Tuning a nanobody against a bacterial carrier domain

Our target is a bacterial carrier domain-containing protein: MTTEQAHSPRAISVDEALAWVAEMFEEPRENVQAATPRDEIPAWDSLGQLVLMAQLDERFGIRLTEAELPGLKSVQDILDVLQRHDRLTDGSLRTSA

Our starting binder is this nanobody: QVQLVESGGGLVQAGGSLRLSCAASGFTDGIILTRWYRQAPGKEREWVAAITARGGRPYYADSVKGRFTISRDNAKNTVYLQMNSLKPEDTAVYYCNVILLDEDDHQYKYWGQGTQVTVSA

The site is mostly helical. The target offers a greasy patch of Leu47, Leu50, Val51, Met53 and Ala54, bordered by polar residues including Glu23, Glu26, Gln55, Asp57, Glu58 and Arg59. The nanobody meets it with all three CDR loops and some framework.

Every structure and outcome here is a computed prediction, and nothing has been measured. We compare each candidate with the reference, the best design so far. Swaps are always in the nanobody, and the residues they touch belong to the target. Numbering runs sequentially along each chain, without an antibody scheme.

1. We begin with Ile32→Val in CDR1 and Tyr59→Leu in CDR2. Ile32 lies against the target's Ala54, Gln55 and Glu58, and Tyr59 against its Leu50 and Met53. The pair is predicted to boost binding and becomes the reference. Val32 keeps Ala54 and Glu58, while Leu59 meets Ser46 and Leu50. Nearby, the nanobody's Arg35, Thr52 and Arg57 gain contacts with the greasy patch as its Leu33, Tyr37 and Trp47 lose some. Smaller side chains may let the loops settle differently, though neither swap can claim the credit alone.

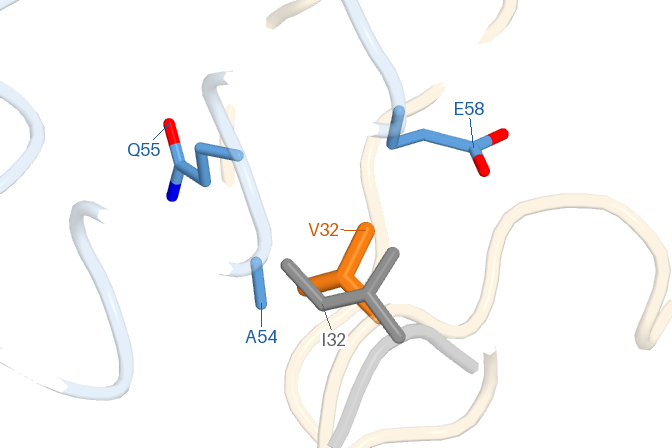
Ile32→Val beside the target's Ala54, Gln55 and Glu58, with the old side chain gray, the new one orange and target residues blue. Here and below, any dashes link polar atoms that lie close in one sampled model; the text follows the consensus of the predictions, so the two can differ.

2. Next come Leu33→Phe in CDR1 and Arg57→Glu in CDR2. Both original residues touch the target's Leu50, and Arg57 also reaches Met53. This candidate comes out far behind in the prediction, with no reliable placement on the target. The ring may crowd the patch, or the glutamate may be unwelcome on an already acidic protein.

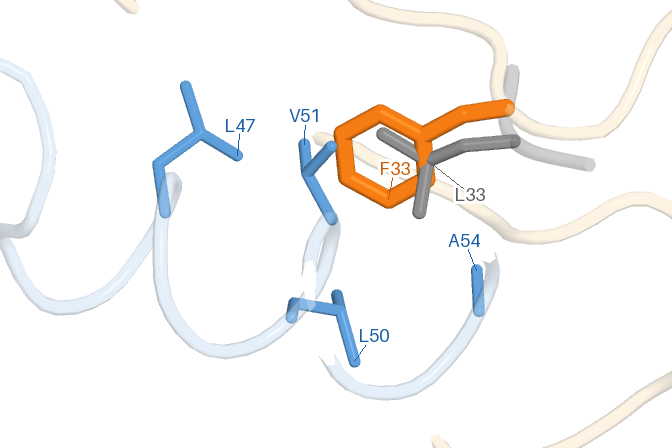
Leu33→Phe with the target's Leu47, Leu50, Val51 and Ala54.

3. Now we pair Leu59→Tyr with Gln107→Leu in CDR3. Leu59 touches the target's Ser46 and Leu50, while Gln107 rests on Glu23 and hydrogen-bonds to Gln55. These swaps are expected to hurt badly, and the docking becomes uncertain. A leucine side chain cannot make that hydrogen bond, and restoring the tyrosine may also undo part of the earlier gain.

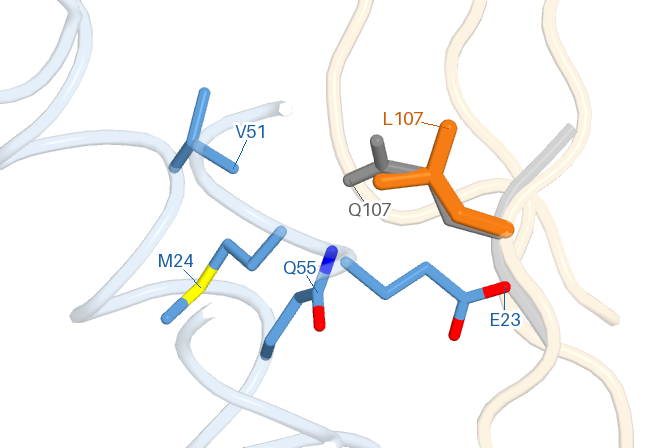
Gln107→Leu overlaid on the reference pose, near the target's Glu23, Met24, Val51 and Gln55.

4. Here Gln107→Leu comes with Asp29→Ser in CDR1. Asp29 has no lasting target contact, whereas Gln107 engages Glu23 and Gln55. The prediction puts this candidate far behind, again without a trustworthy complex. Suspicion falls on the lost glutamine, although Asp29 could matter for the shape of its loop.

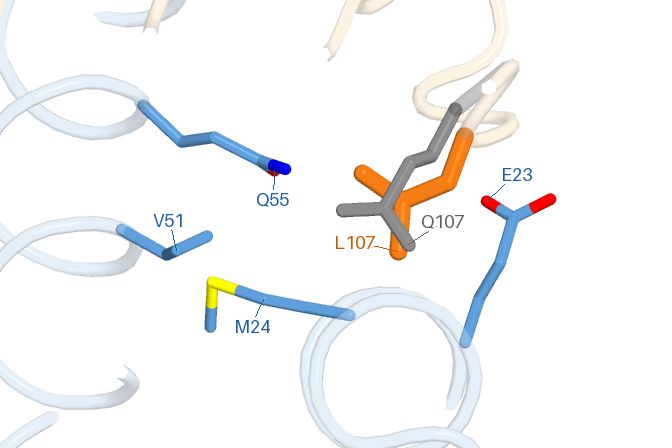
Gln107→Leu set onto the reference pose, among the target's Glu23, Met24, Val51 and Gln55.

5. This candidate combines Ile99→Leu and Gln107→Leu, both in CDR3. Ile99 sits on the target's Val51, and Gln107 bonds to Gln55. Together they are predicted to diminish binding. Leu99 still covers Val51, but Leu107 merely leans on Gln55, and the nanobody's His106 loses its hydrogen bond to the target's Glu23. The weakened polar network looks the likelier cause.

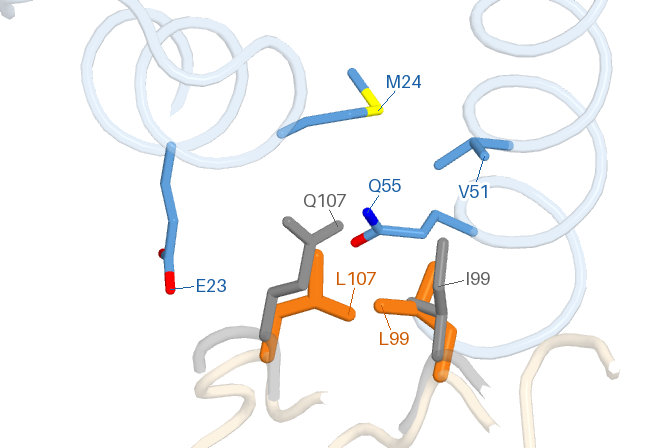
Gln107→Leu and Ile99→Leu with the target's Glu23, Met24, Val51 and Gln55.

6. Consider a single swap in CDR2, Thr52→Arg, where the threonine touches the target's Leu50. It is expected to hurt severely, and no convincing binding mode emerges. A long, charged side chain probably cannot fit where a small one sits against a hydrophobic surface.

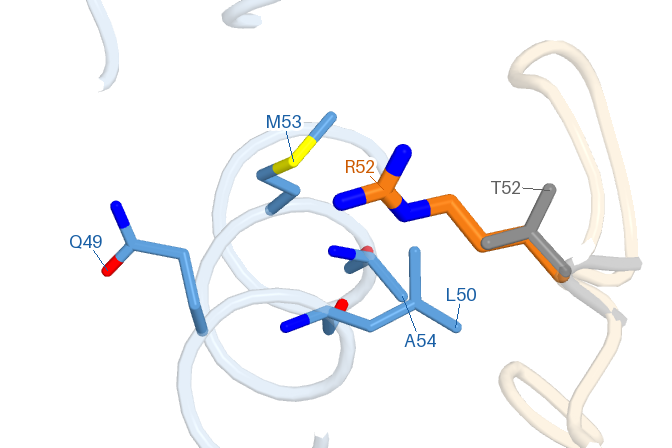
Thr52→Arg overlaid on the reference pose, by the target's Gln49, Leu50, Met53 and Ala54.

7. Back in CDR3, we take Asp105→Gly with Gln107→Leu. Asp105 lies along the target's Arg59 and forms a salt bridge with it, and Gln107 bonds to Gln55. In the prediction, this pair falls far behind. Gly105 only grazes Glu23 and Arg59. Leu107 touches Glu23, Met24 and Gln55 and makes a backbone hydrogen bond to Glu23, but the bond to Gln55 is gone. Losing it, along with the side chain at 105, may loosen the loop.

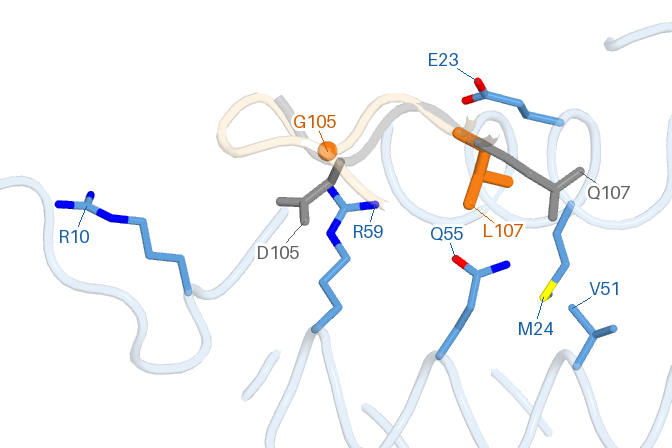
Gln107→Leu and Asp105→Gly near the target's Glu23, Met24, Gln55 and Arg59.

8. Now for Leu33→Met and Asp105→Ile. Leu33 contacts the target's Leu50, and Asp105 pairs with its Arg59. Predicted binding is essentially unchanged, so the reference stays. Met33 spans Leu50 and Val51, and Ile105 rests against Trp20 and Arg59, while the nanobody's Leu101 slips off the target's Glu58. The salt bridge seems replaceable, perhaps because new hydrophobic contacts make up for it.

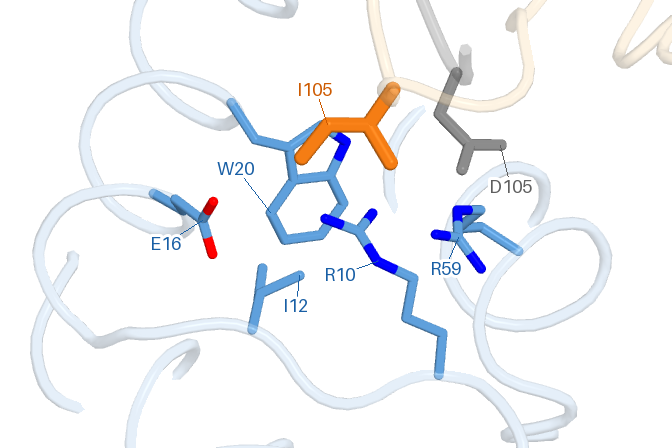
Asp105→Ile with the target's Arg10, Ile12, Glu16, Trp20 and Arg59.

9. We turn to Thr52→Ala and Leu59→Phe in CDR2. Both old residues meet the target's Leu50, and Leu59 also touches Ser46. The swaps are predicted to diminish binding sharply, leaving no dependable pose. Alanine may leave a gap or phenylalanine may be too bulky, and we cannot separate the two.

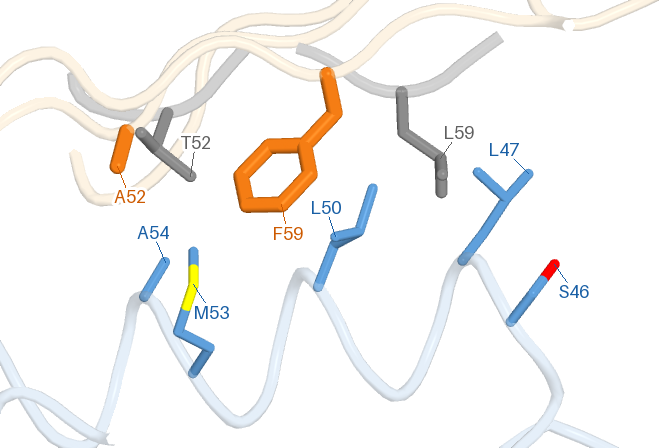
Leu59→Phe and Thr52→Ala beside the target's Ser46, Leu47, Leu50, Met53 and Ala54.

10. Take Arg57→Lys alone, replacing a side chain that lies across the target's Leu50 and Met53. The prediction is about level, and we keep the reference. Lys57 only brushes Leu50, which suggests that arginine's packing contributes little as long as the position stays positive.

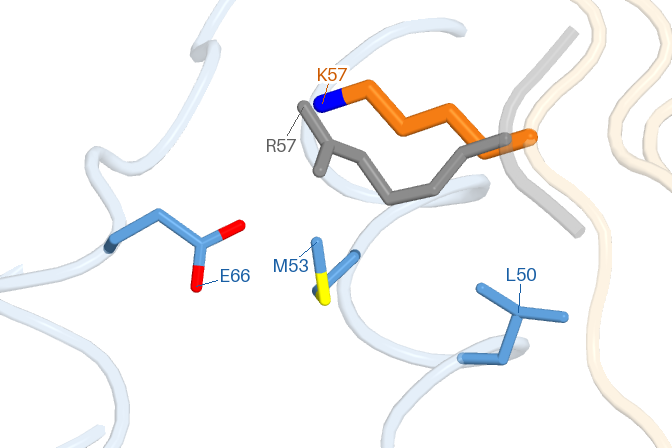
Arg57→Lys with the target's Leu50, Met53 and Glu66.

11. This time the swaps are Asp105→Ala and Gln107→Tyr, at the residues that bond to the target's Arg59 and Gln55, respectively. They are expected to hurt greatly, and the nanobody finds no clear position. Tyrosine can hydrogen-bond, but probably not with glutamine's geometry, and alanine offers Arg59 little surface.

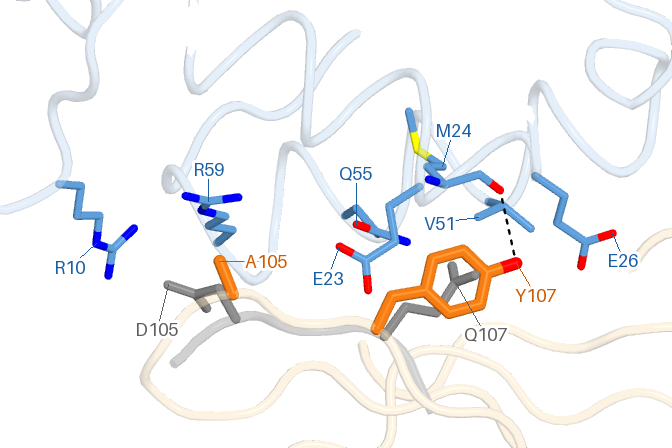
Gln107→Tyr and Asp105→Ala near the target's Glu23, Met24, Gln55 and Arg59.

12. Next we have Leu33→Tyr with Leu101→Pro in CDR3. Leu33 touches the target's Leu50, and Leu101 rests on Gln55 and Glu58. The candidate comes out behind in the prediction. The nanobody adopts a different pose, with Tyr33 against Val51, Ala54 and Glu58 and hydrogen-bonded to Gln55 and Glu58, while Pro101 just skims Leu50. The new bonds apparently do not repay the rearrangement, which either swap could drive.

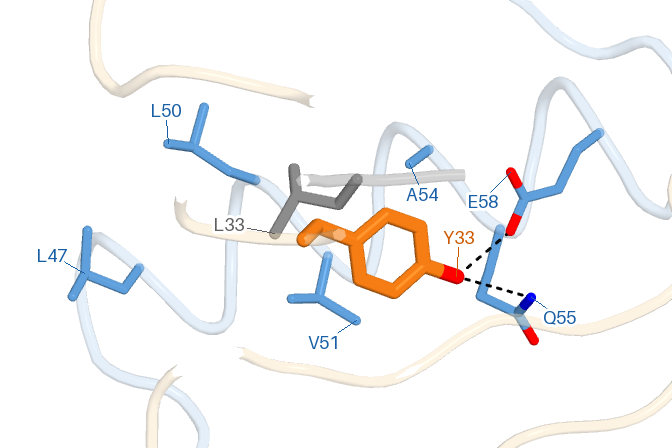
Leu33→Tyr among the target's Leu50, Val51, Ala54, Gln55 and Glu58.

13. Here are Arg54→Gly in CDR2 and Leu101→Val. Arg54 forms salt bridges with the target's Asp57 and Glu58, though it sits near the like-charged Arg63, and Leu101 covers Gln55 and Glu58. Binding is predicted to diminish steeply, with no credible complex. Both swaps trim residues that meet Glu58, so that side of the interface plausibly loses its support.

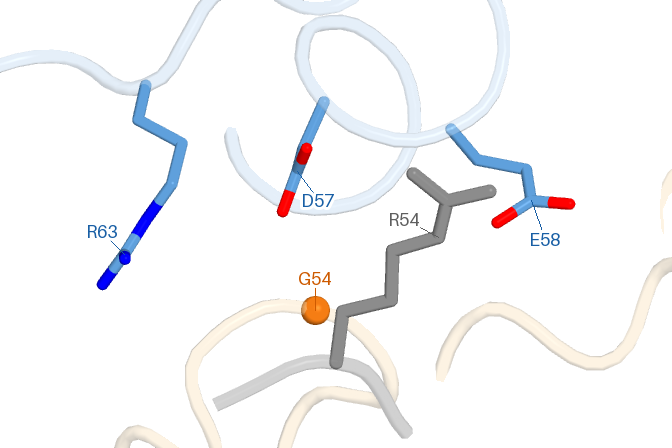
Arg54→Gly by the target's Asp57, Glu58 and Arg63.

14. We now combine Leu101→Tyr and Asp105→Asn. Leu101 contacts the target's Gln55 and Glu58, and Asp105 its Arg59. This one lands far behind in the prediction. Tyr101 keeps only Gln55, and Asn105 touches Arg59 without a salt bridge. The nanobody's Ile99 also leaves Val51, and its His106 and Gln107 lose their hydrogen bonds to Glu23 and Gln55. The larger ring may be displacing much of CDR3.

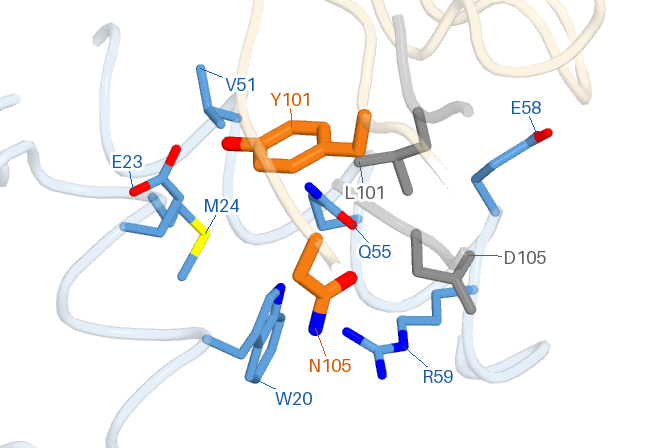
Leu101→Tyr and Asp105→Asn with the target's Glu23, Val51, Gln55, Glu58 and Arg59.

15. What about Leu101→Val by itself, at that same spot on the target's Gln55 and Glu58? It is expected to hurt a great deal. Val101 retains Gln55 but no longer reaches Glu58. Leucine's length and shape seem important, although that lost contact cannot be the whole explanation, since candidate 8 loses it too and holds level.

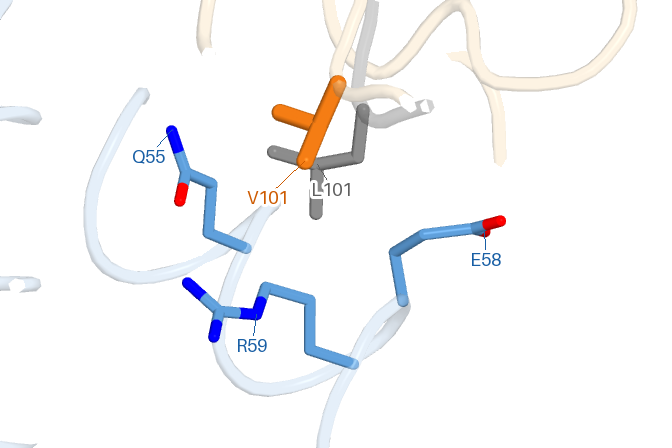
Leu101→Val against the target's Gln55, Glu58 and Arg59.

16. Now we pair Ile31→Tyr in CDR1 with Ile99→Leu. Ile31 has no consistent target contact, and Ile99 sits on Val51. The pair is expected to help, and it becomes the reference. Tyr31 lightly touches Glu58, and Leu99 stays on Val51. The nanobody's Gly30 gains a backbone hydrogen bond to Glu58, its Leu33 regains Val51, and its Gln107 bonds to the backbone of Glu23. The benefit may come from better seating of the loops, with the credit unassigned. It also points toward Gln107→Leu as the problem in candidate 5.

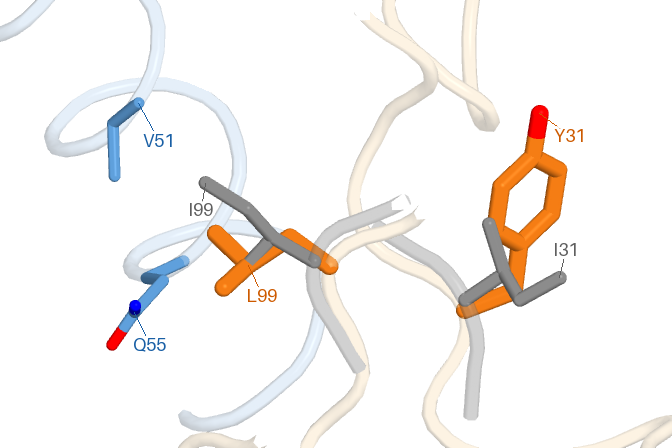
Ile99→Leu and Ile31→Tyr with the target's Val51 and Gln55.

17. Consider Leu101→Lys and Lys109→Val, both in CDR3. Leu101 now touches the target's Gln55, Glu58 and Arg59, and Lys109 forms a salt bridge with Glu26. The prediction places this candidate far behind, and its pose is unresolved. Valine cannot make the salt bridge, and lysine puts a charge where leucine seems to fit snugly. Either could be responsible.

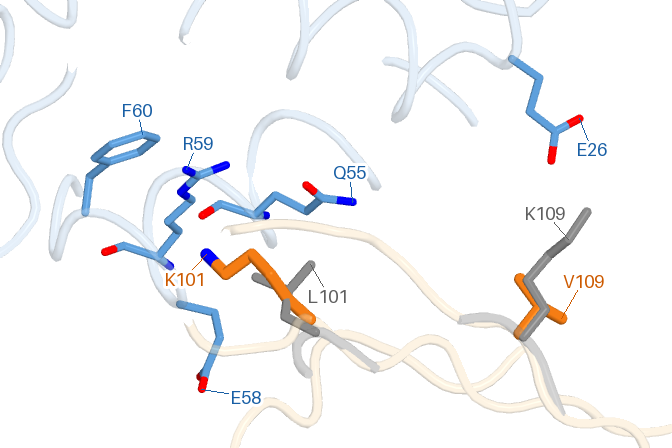
Leu101→Lys and Lys109→Val overlaid on the reference pose, near the target's Glu26, Gln55, Glu58 and Arg59.

18. The swap here is Asp105→Lys. In the current reference, Asp105 lies along the target's Arg59 and forms salt bridges with both Arg10 and Arg59. The charge reversal is predicted to boost binding, and we adopt it. Lys105 still lies along Arg59, but the salt bridges disappear, and the nanobody's Leu101 loses Gln55. These contacts do not explain the gain. Possibly the long side chain packs well, or extra positive charge suits a target that is acidic overall.

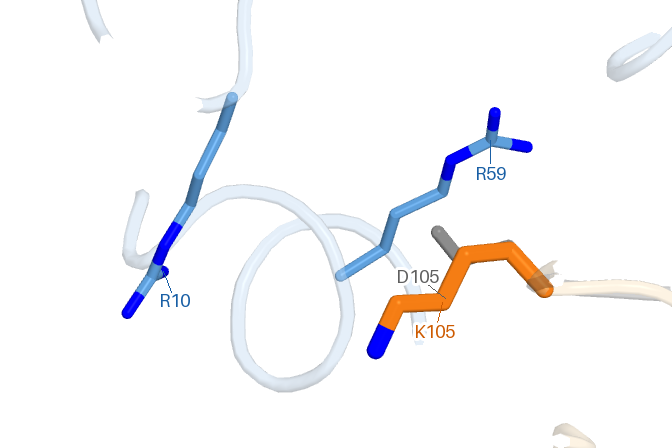
Asp105→Lys beside the target's Arg10 and Arg59.

That reference is our best design. It carries Ile31→Tyr, Ile32→Val, Tyr59→Leu, Ile99→Leu and Asp105→Lys, and it comes out far ahead of the start in the prediction, with a confidently modelled interface.

Its sequence is: QVQLVESGGGLVQAGGSLRLSCAASGFTDGYVLTRWYRQAPGKEREWVAAITARGGRPLYADSVKGRFTISRDNAKNTVYLQMNSLKPEDTAVYYCNVLLLDEDKHQYKYWGQGTQVTVSA

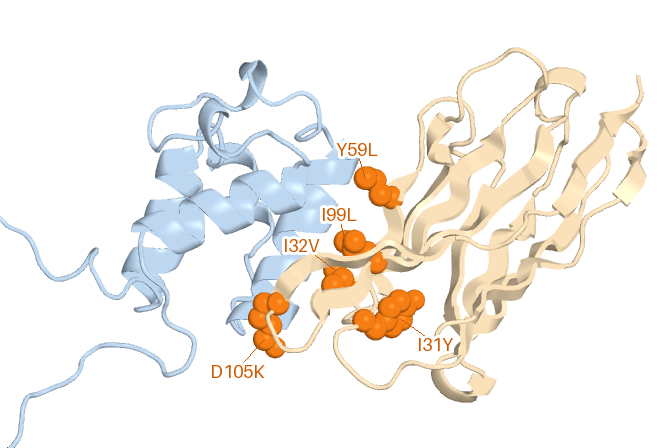
The final complex, with the target pale blue, the nanobody pale orange and side chains that differ from the start as orange spheres.

So what does this target want? Over its greasy patch, the predictions favor modestly sized side chains: the nanobody's Val32, Leu33, Thr52, Leu59 and Leu99. Arginine at 52 fares very poorly, and every candidate introducing a ring at 33 or 59 falls behind, though always alongside another swap. Leu101, against the target's Glu58 and Arg59, looks especially demanding, since even valine is predicted to cost a lot.

Around the rim, the predictions favor keeping the polar partners. The nanobody's Gln107 bonds to the target's Gln55 and the backbone of Glu23 and Met24, and every candidate replacing it falls behind. The nanobody's His106 bonds to Glu23, while its Arg54, Arg57 and Lys109 pair with the target's Glu58, Glu66 and Glu26. Lysine also serves at 57. At 105, the predictions prefer lysine to aspartate despite the neighboring arginines, so a salt bridge there appears optional. They argue mainly against crowding the patch, shortening Leu101 and giving up Gln107.